# Nanobody variants against ApaG

The target is the bacterial protein ApaG.

Target sequence: MSDITTAGIRIGATAYYLQEESDPDQPRHVFGYTIVIVNNGDEPAQLISRHWVIVDGNGAREEVQGPGVVGQTPRLKPGEAFKYQSFCPLRTTWGTMEGTYQMRRDDGSIFDVKIDRFYLRREQRVD

Starting nanobody, numbered sequentially rather than by an antibody scheme: EVQLVESGGGLVQPGGSLTLSCAASGFTISGYLMAWYRQAPGKKRELVAGILPKGTAYYMDSVKGRFTISRDNAKNSVYLQMNSLRAEDTAVYYCAAATRNREDDPDYWGQGTLVTVSS

This is the structural model for those sequences.
Amino acid sequence: MSDITTAGIRIGATAYYLQEESDPDQPRHVFGYTIVIVNNGDEPAQLISRHWVIVDGNGAREEVQGPGVVGQTPRLKPGEAFKYQSFCPLRTTWGTMEGTYQMRRDDGSIFDVKIDRFYLRREQRVD
Amino acid sequence: EVQLVESGGGLVQPGGSLTLSCAASGFTISGYLMAWYRQAPGKKRELVAGILPKGTAYYMDSVKGRFTISRDNAKNSVYLQMNSLRAEDTAVYYCAAATRNREDDPDYWGQGTLVTVSS
């Protein structure tokens, strides 16, 4: 999991393995992740775009850029939060995600908000 | 030709229920993330629910517990069961299909079906 604040905007990320959606024989390992975005500042902010850097256990790198998140561009008033779930297929049993959101204030100014690195891992209990 | 055709929209009273259907043609939905989006008048389109290829479903908080997404790969169809409807659920509802990365924009969209919840 990760948790970081940039310019009053808090980004929390948690991840989990989706065994029912995975097929290790391909290989295909599907991870779900939940993002929580909280505006702890004193001004509104609108999420405009995302930029992800995804690295798998073999070092293969993928970048994802696009408008919004899950087809949305949420505008957060002070104290408001936005939560969404998404998924990330990897060929390996682990990898990392990190990146940025581009945010906009009502006056039109643009700033980046960091998404700190979090791990995607298939964990198994030995016991 | 790829098509997603929504049906089941209509007028319903608050607290009522509707089932939306989405029939796909021109491709097989079994490998796709399928989703329902909605757009209320004067609002931006928003995700309502999605369902991964093997049946794992996820929902926006505002509809969790009231809406259920399901898929029937054999009928090449996706459904949205909407219960406990509220006035704020009034919108045009769109079926969409996307690659397995749900942060990508959907590759295919339906034309939408109108749901009106009137008091």

All structures and effects on binding described here come from computational prediction, not from laboratory measurement.

## Design 1: K54N/R100L

Outcome for K54N/R100L: binder predicted to be far looser than the starting template. In the template, CDR2 Lys54 lies against target Glu21 and makes a backbone hydrogen bond to it, while CDR3 Arg100 has no stable partner. The variant cannot be placed reliably on the target, so contacts do not show which mutation is responsible. Neither is kept.

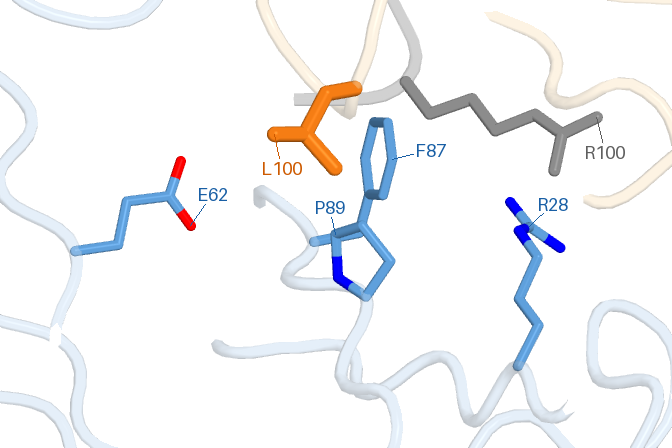
R100L overlaid on the earlier pose near target Arg28, Glu62, Phe87 and Pro89, with the old side chain gray, the new one orange and target residues blue. In every panel, a dashed line is a polar contact in that particular model; the text counts only contacts that most of the models share.

## Design 2: R100L/N101D

With R100L/N101D, the binder ranks far above the template in predicted binding. Its Leu100 settles against target Val30 and Phe87, hydrophobic strand residues that plausibly suit leucine better than arginine. Binder position 101 stays peripheral, trading a faint contact with target Phe87 for faint ones with Arg28 and Pro89. Binder Lys44, Leu47 and Tyr58 also gain contacts. Neither mutation is isolated, but the shared R100L casts suspicion on K54N in design 1. This becomes the template.

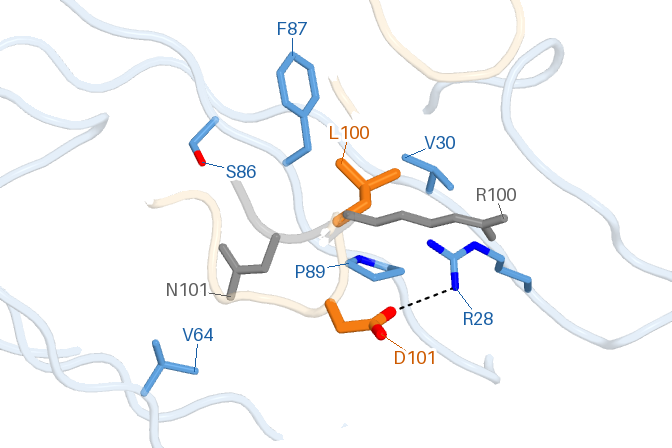
R100L/N101D with target Arg28, Val30, Phe87 and Pro89.

## Design 3: P53K/T56N

The short version for P53K/T56N: much worse predicted binding. In CDR2, Asn56 keeps the backbone hydrogen bond to target Glu21 but loses the additional one that threonine makes. Binder Lys53 gains a backbone bond to Glu21, which proline only grazes, yet brings its positive charge near target Arg28. The lost bond and the repulsion may both contribute. The template stands.

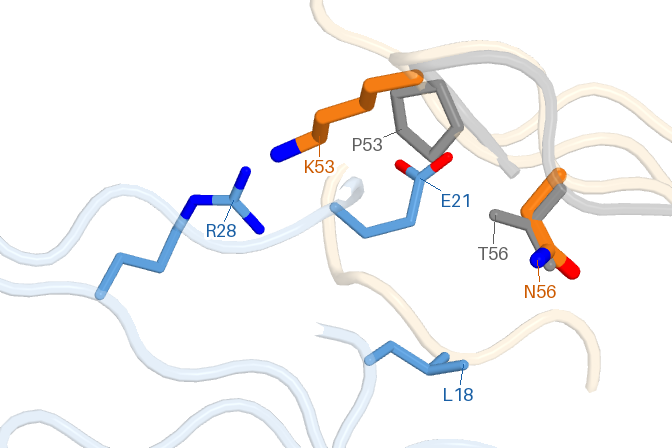
P53K/T56N with target Leu18, Glu21 and Arg28.

## Design 4: L33F

Incorporating L33F is expected to reduce affinity. This CDR1 position rests on target Phe87 as either leucine or phenylalanine, so the contacts do not explain the loss. The larger, stiffer ring may simply fit less well. Leu33 stays.

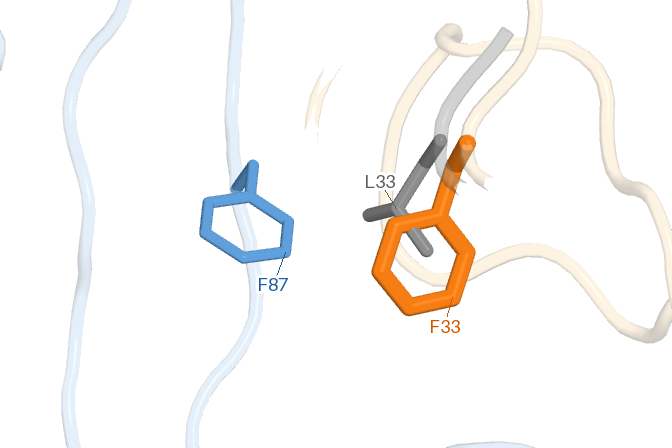
L33F beside target Phe87.

## Design 5: R102H

Outcome for R102H: binder predicted to be on par with the template. CDR3 Arg102 forms a salt bridge with target Glu62 and leans on Val64. Histidine hydrogen-bonds to Glu62 and touches a broader target patch that includes Ile54, Cys88 and Pro89. The added packing may offset the lost charge pair. The mutation is not carried forward.

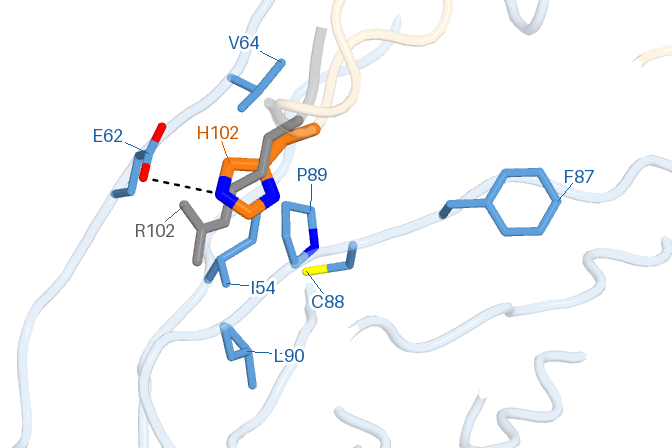
R102H among target Ile54, Glu62, Val64, Cys88 and Pro89.

## Design 6: K54R/D101S

With K54R/D101S, predicted binding ranks alongside the template's. Binder Arg54 preserves lysine's contacts with target Glu21 and its salt bridge to Asp23, and also reaches Glu20 and the Ser22 backbone. Binder Ser101, like the aspartate, only brushes target Pro89. Keeping the charge at one position and changing little contact at the other could explain the tie. The template is unchanged.

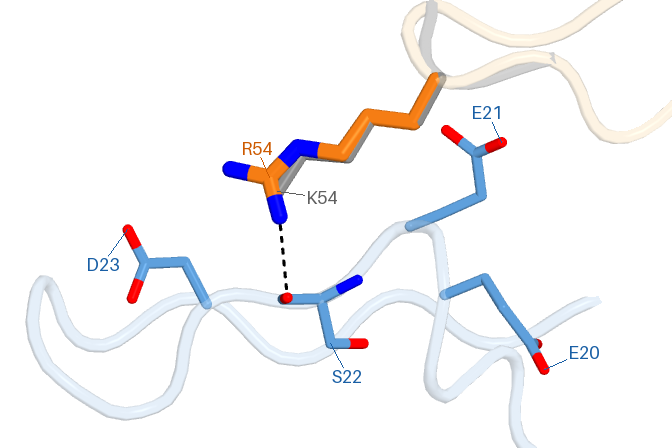
K54R with target Glu20, Glu21, Ser22 and Asp23.

## Design 7: L52N/D105E

In short, L52N/D105E gives far worse predicted binding. In the template, CDR2 Leu52 contacts both target Glu21 and Phe87, and CDR3 Asp105 pairs with target Arg50. The variant has no dependable bound structure. Making Leu52 polar is chemically more drastic than lengthening an acid, but the two effects cannot be separated. Both mutations are dropped.

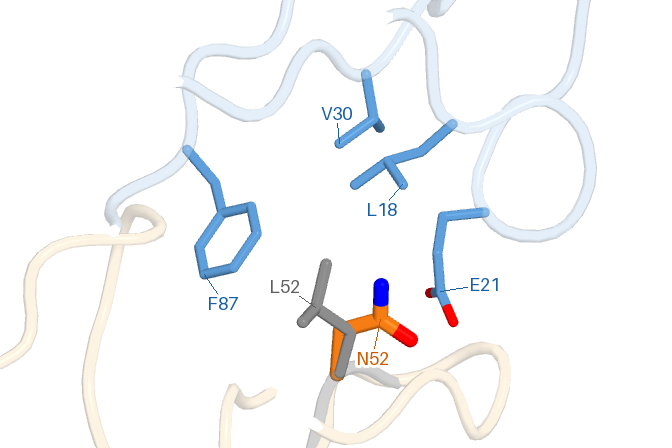
L52N overlaid on the earlier pose, with target Leu18, Glu21, Val30 and Phe87.

## Design 8: R102N

Incorporating R102N is predicted to lower affinity. Binder Asn102 gives up the salt bridge to target Glu62 and only skims Arg50 and Val64. Framework hydrogen bonds to target Gln72 and Thr73 disappear too. Unlike histidine, asparagine seems to offer too little packing to make up for the charge pair. Arg102 stays.

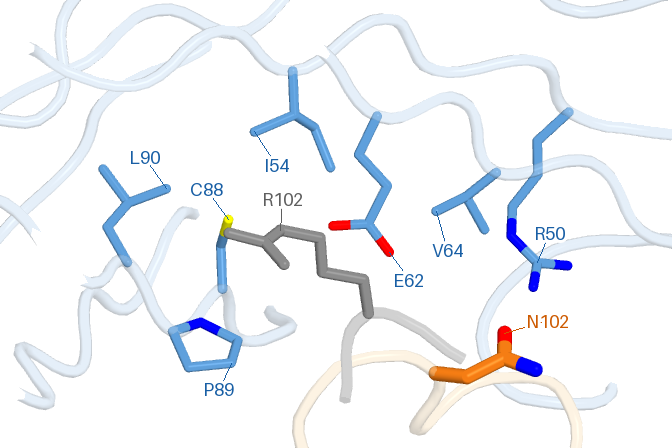
R102N with target Arg50, Ile54, Glu62 and Val64.

## Design 9: L52R

Outcome for L52R: binder modelled as far looser than the template. No trustworthy complex emerges, so the new contacts are unknown. Although target Glu21 offers an opposite charge, a long, charged side chain probably cannot replace leucine's nonpolar fit against target Phe87. This single mutation shows that binder position 52 is sensitive, and leucine is retained.

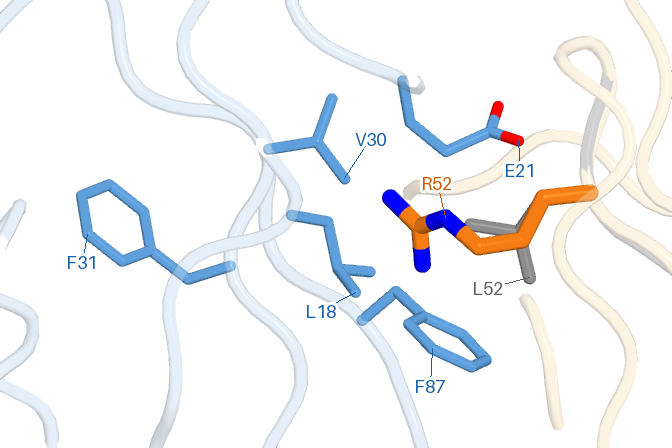
L52R overlaid on the earlier pose, with target Leu18, Glu21, Val30 and Phe87.

## Design 10: L100Y

With L100Y, the binder is expected to rank level with the template. Its Tyr100 exchanges leucine's packing against target Val30 and Phe87 for a hydrogen bond to Arg28. Binder Glu103 gains contact with target Tyr84, and binder Asp105 bonds to the target's Gly71 backbone. Gains and losses appear to cancel, and Leu100 stays.

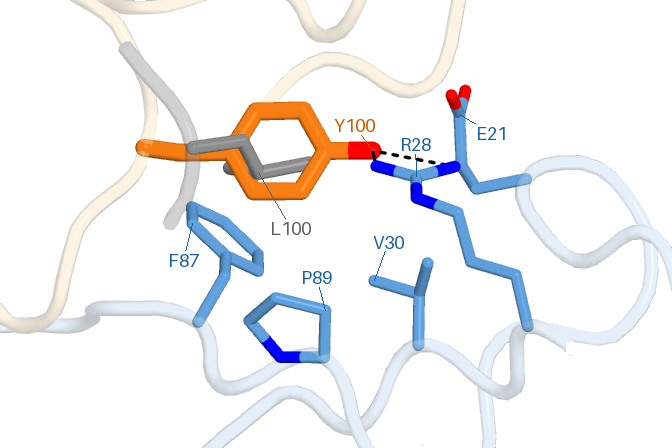
L100Y with target Arg28, Val30 and Phe87.

## Design 11: E103P

The short version for E103P: better predicted binding. In the template, CDR3 Glu103 hardly reaches target Arg50, whereas proline sits against target Phe87. Replacing an underused charge with a nonpolar ring plausibly suits this aromatic surface, and may also stiffen the loop. The framework gains packing against target Val70 and Gln72, although a bond to the Thr73 backbone is lost and binder Arg102 comes near the like-charged target Arg50. This becomes the template.

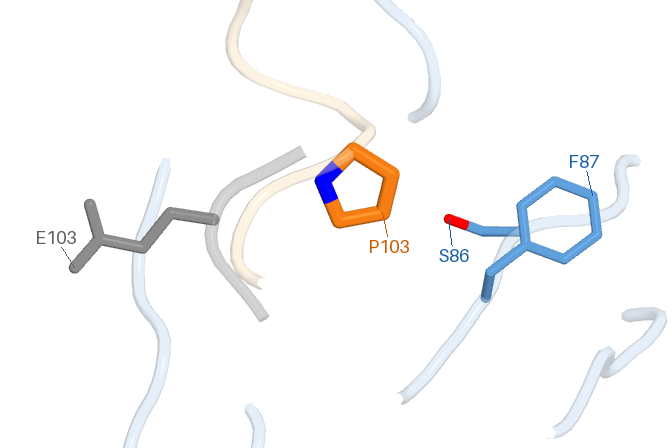
E103P with target Ser86 and Phe87, the old binder overlaid on the new pose.

## Design 12: L33N

Incorporating L33N is expected to weaken binding. Binder Leu33 touches target Phe87, but asparagine holds no lasting contact, and a new one between binder Asp101 and target Pro89 apparently does not compensate. Together with L33F, this suggests a preference for a medium-sized aliphatic side chain. The template stands.

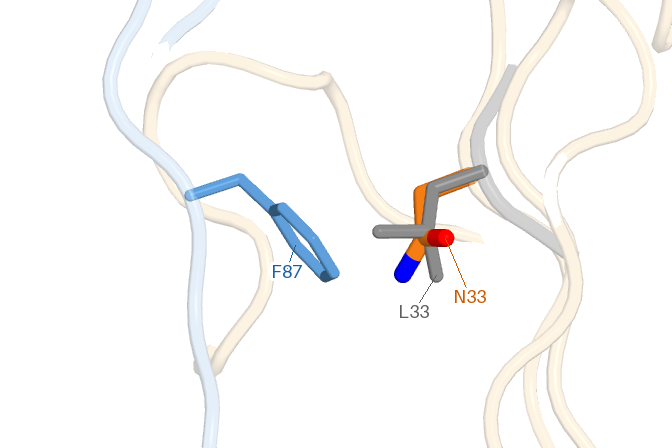
L33N beside target Phe87.

## Design 13: T56Y

Outcome for T56Y: binder predicted to be tighter than the template. CDR2 Tyr56 loses threonine's additional hydrogen bond to target Glu21 but keeps the backbone bond and packing, and extends to target Leu18 and Phe87. Covering these hydrophobic strand residues probably outweighs the lost bond. Binder Tyr37 and Asp104 also gain contacts with target loop residues Val70 and Val69, respectively. This becomes the template.

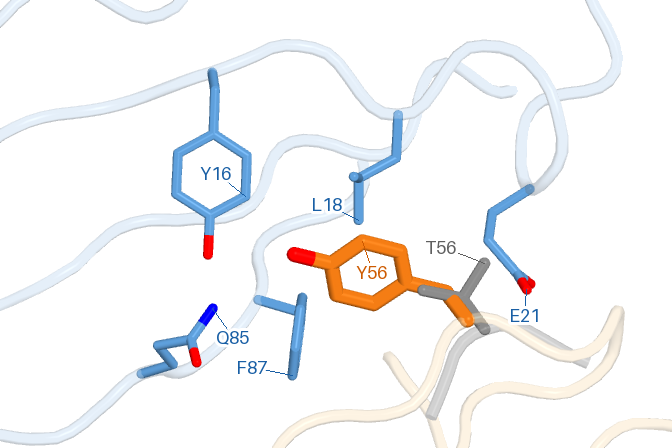
T56Y with target Leu18, Glu21 and Phe87.

## Design 14: Y56F

With Y56F, computed binding ranks alongside the template's. Binder Phe56 covers the same target residues, Leu18, Glu21 and Phe87, and keeps the backbone hydrogen bond. The aromatic ring therefore seems to matter more than the hydroxyl. Tyr56 stays.

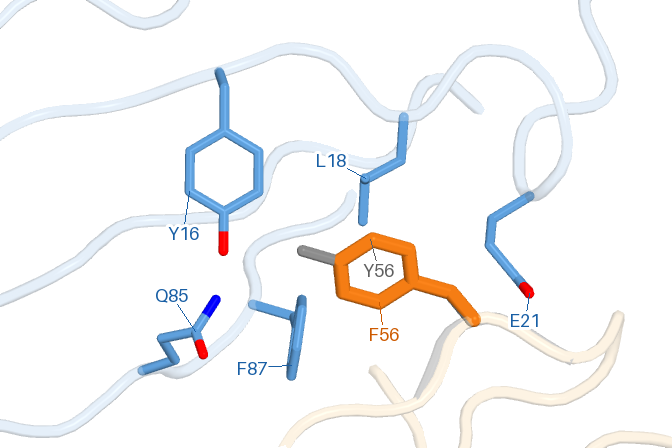
Y56F with target Leu18, Glu21 and Phe87.

## Design 15: P53Y/Y56R

In short, P53Y/Y56R gives much worse predicted binding. Binder Arg56 still meets target Glu21 but no longer covers Leu18 or Phe87. Binder Tyr53 does more than proline, bonding through the backbone to Glu21 and lying against target Arg28. Losing the ring at position 56 is a plausible cause, though removing proline could also disturb CDR2. Neither mutation is kept.

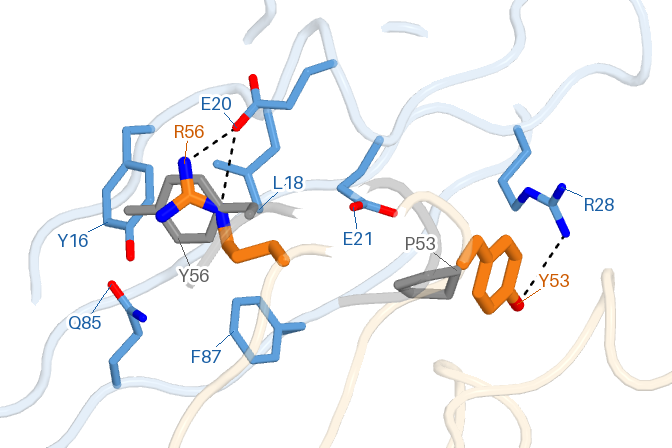
P53Y/Y56R with target Leu18, Glu21, Arg28 and Phe87.

## Design 16: L52I

Incorporating L52I is not expected to alter affinity appreciably. Binder Ile52 keeps leucine's contacts with target Glu21 and Phe87, while a few framework and CDR3 contacts shift. A nonpolar side chain of the same size appears acceptable despite its different branching. The template keeps Leu52.

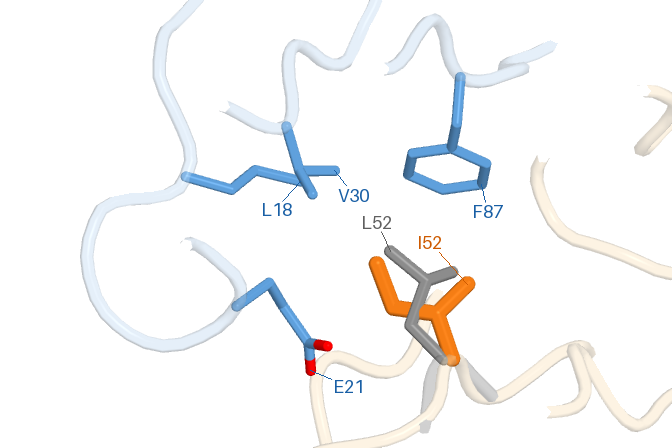
L52I with target Leu18, Glu21, Val30 and Phe87.

## Design 17: L52F/R102H

Outcome for L52F/R102H: binder predicted to be far looser than the template. Its Phe52 adds target Leu18 and Val30 to leucine's contacts, but binder Leu33 loses target Phe87 and binder Tyr37 loses target Val70. Binder His102 has no stable partner, whereas arginine bonds to the target's Gln65 backbone. The bulky ring may displace its neighbours, but R102H was neutral only on an earlier template and could contribute here. Both mutations are dropped.

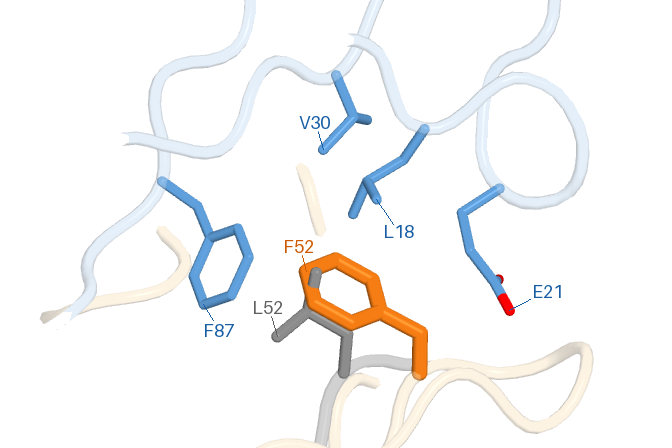
L52F with target Leu18, Glu21, Val30 and Phe87.

## The final design and what ApaG favors

The best of the series is design 13, carrying T56Y/R100L/N101D/E103P. Its predicted binding is far better than the start's, and its interface is modelled with confidence.

Final sequence: EVQLVESGGGLVQPGGSLTLSCAASGFTISGYLMAWYRQAPGKKRELVAGILPKGYAYYMDSVKGRFTISRDNAKNSVYLQMNSLRAEDTAVYYCAAATLDRPDDPDYWGQGTLVTVSS

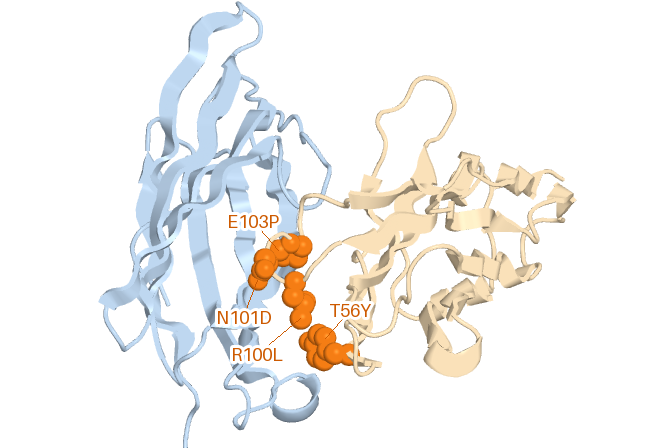
The whole final complex, with ApaG pale blue, the nanobody pale orange and side chains that differ from the start as orange spheres.

The predictions favor a hydrophobic cluster around target Phe87, formed by binder Leu33, Leu52, Tyr56, Tyr58 and Pro103. They prefer leucine at 33, leucine or isoleucine at 52, tyrosine or phenylalanine at 56, and proline over glutamate at 103. Binder Leu100 covers target Val30, although tyrosine does about as well through other contacts.

Around this cluster, binder residues 54 to 56 make backbone hydrogen bonds to the target's helical Glu21, with lysine or arginine apparently acceptable at 54. The binder's acidic Asp104 and Asp105 pair with target Arg50, and framework Tyr37, Lys44 and Leu47 hold the target loop from Val70 to Thr73. At binder position 102, arginine or histidine fares better than asparagine on the template where all three are compared.

The predictions disfavor asparagine or phenylalanine at 33 and arginine at 52. Paired mutations give less certain warnings against asparagine or phenylalanine at 52, asparagine at 54, asparagine or arginine at 56, and replacing Pro53. Overall, they favor nonpolar side chains sized to fit around target Phe87 while the surrounding polar contacts stay in place.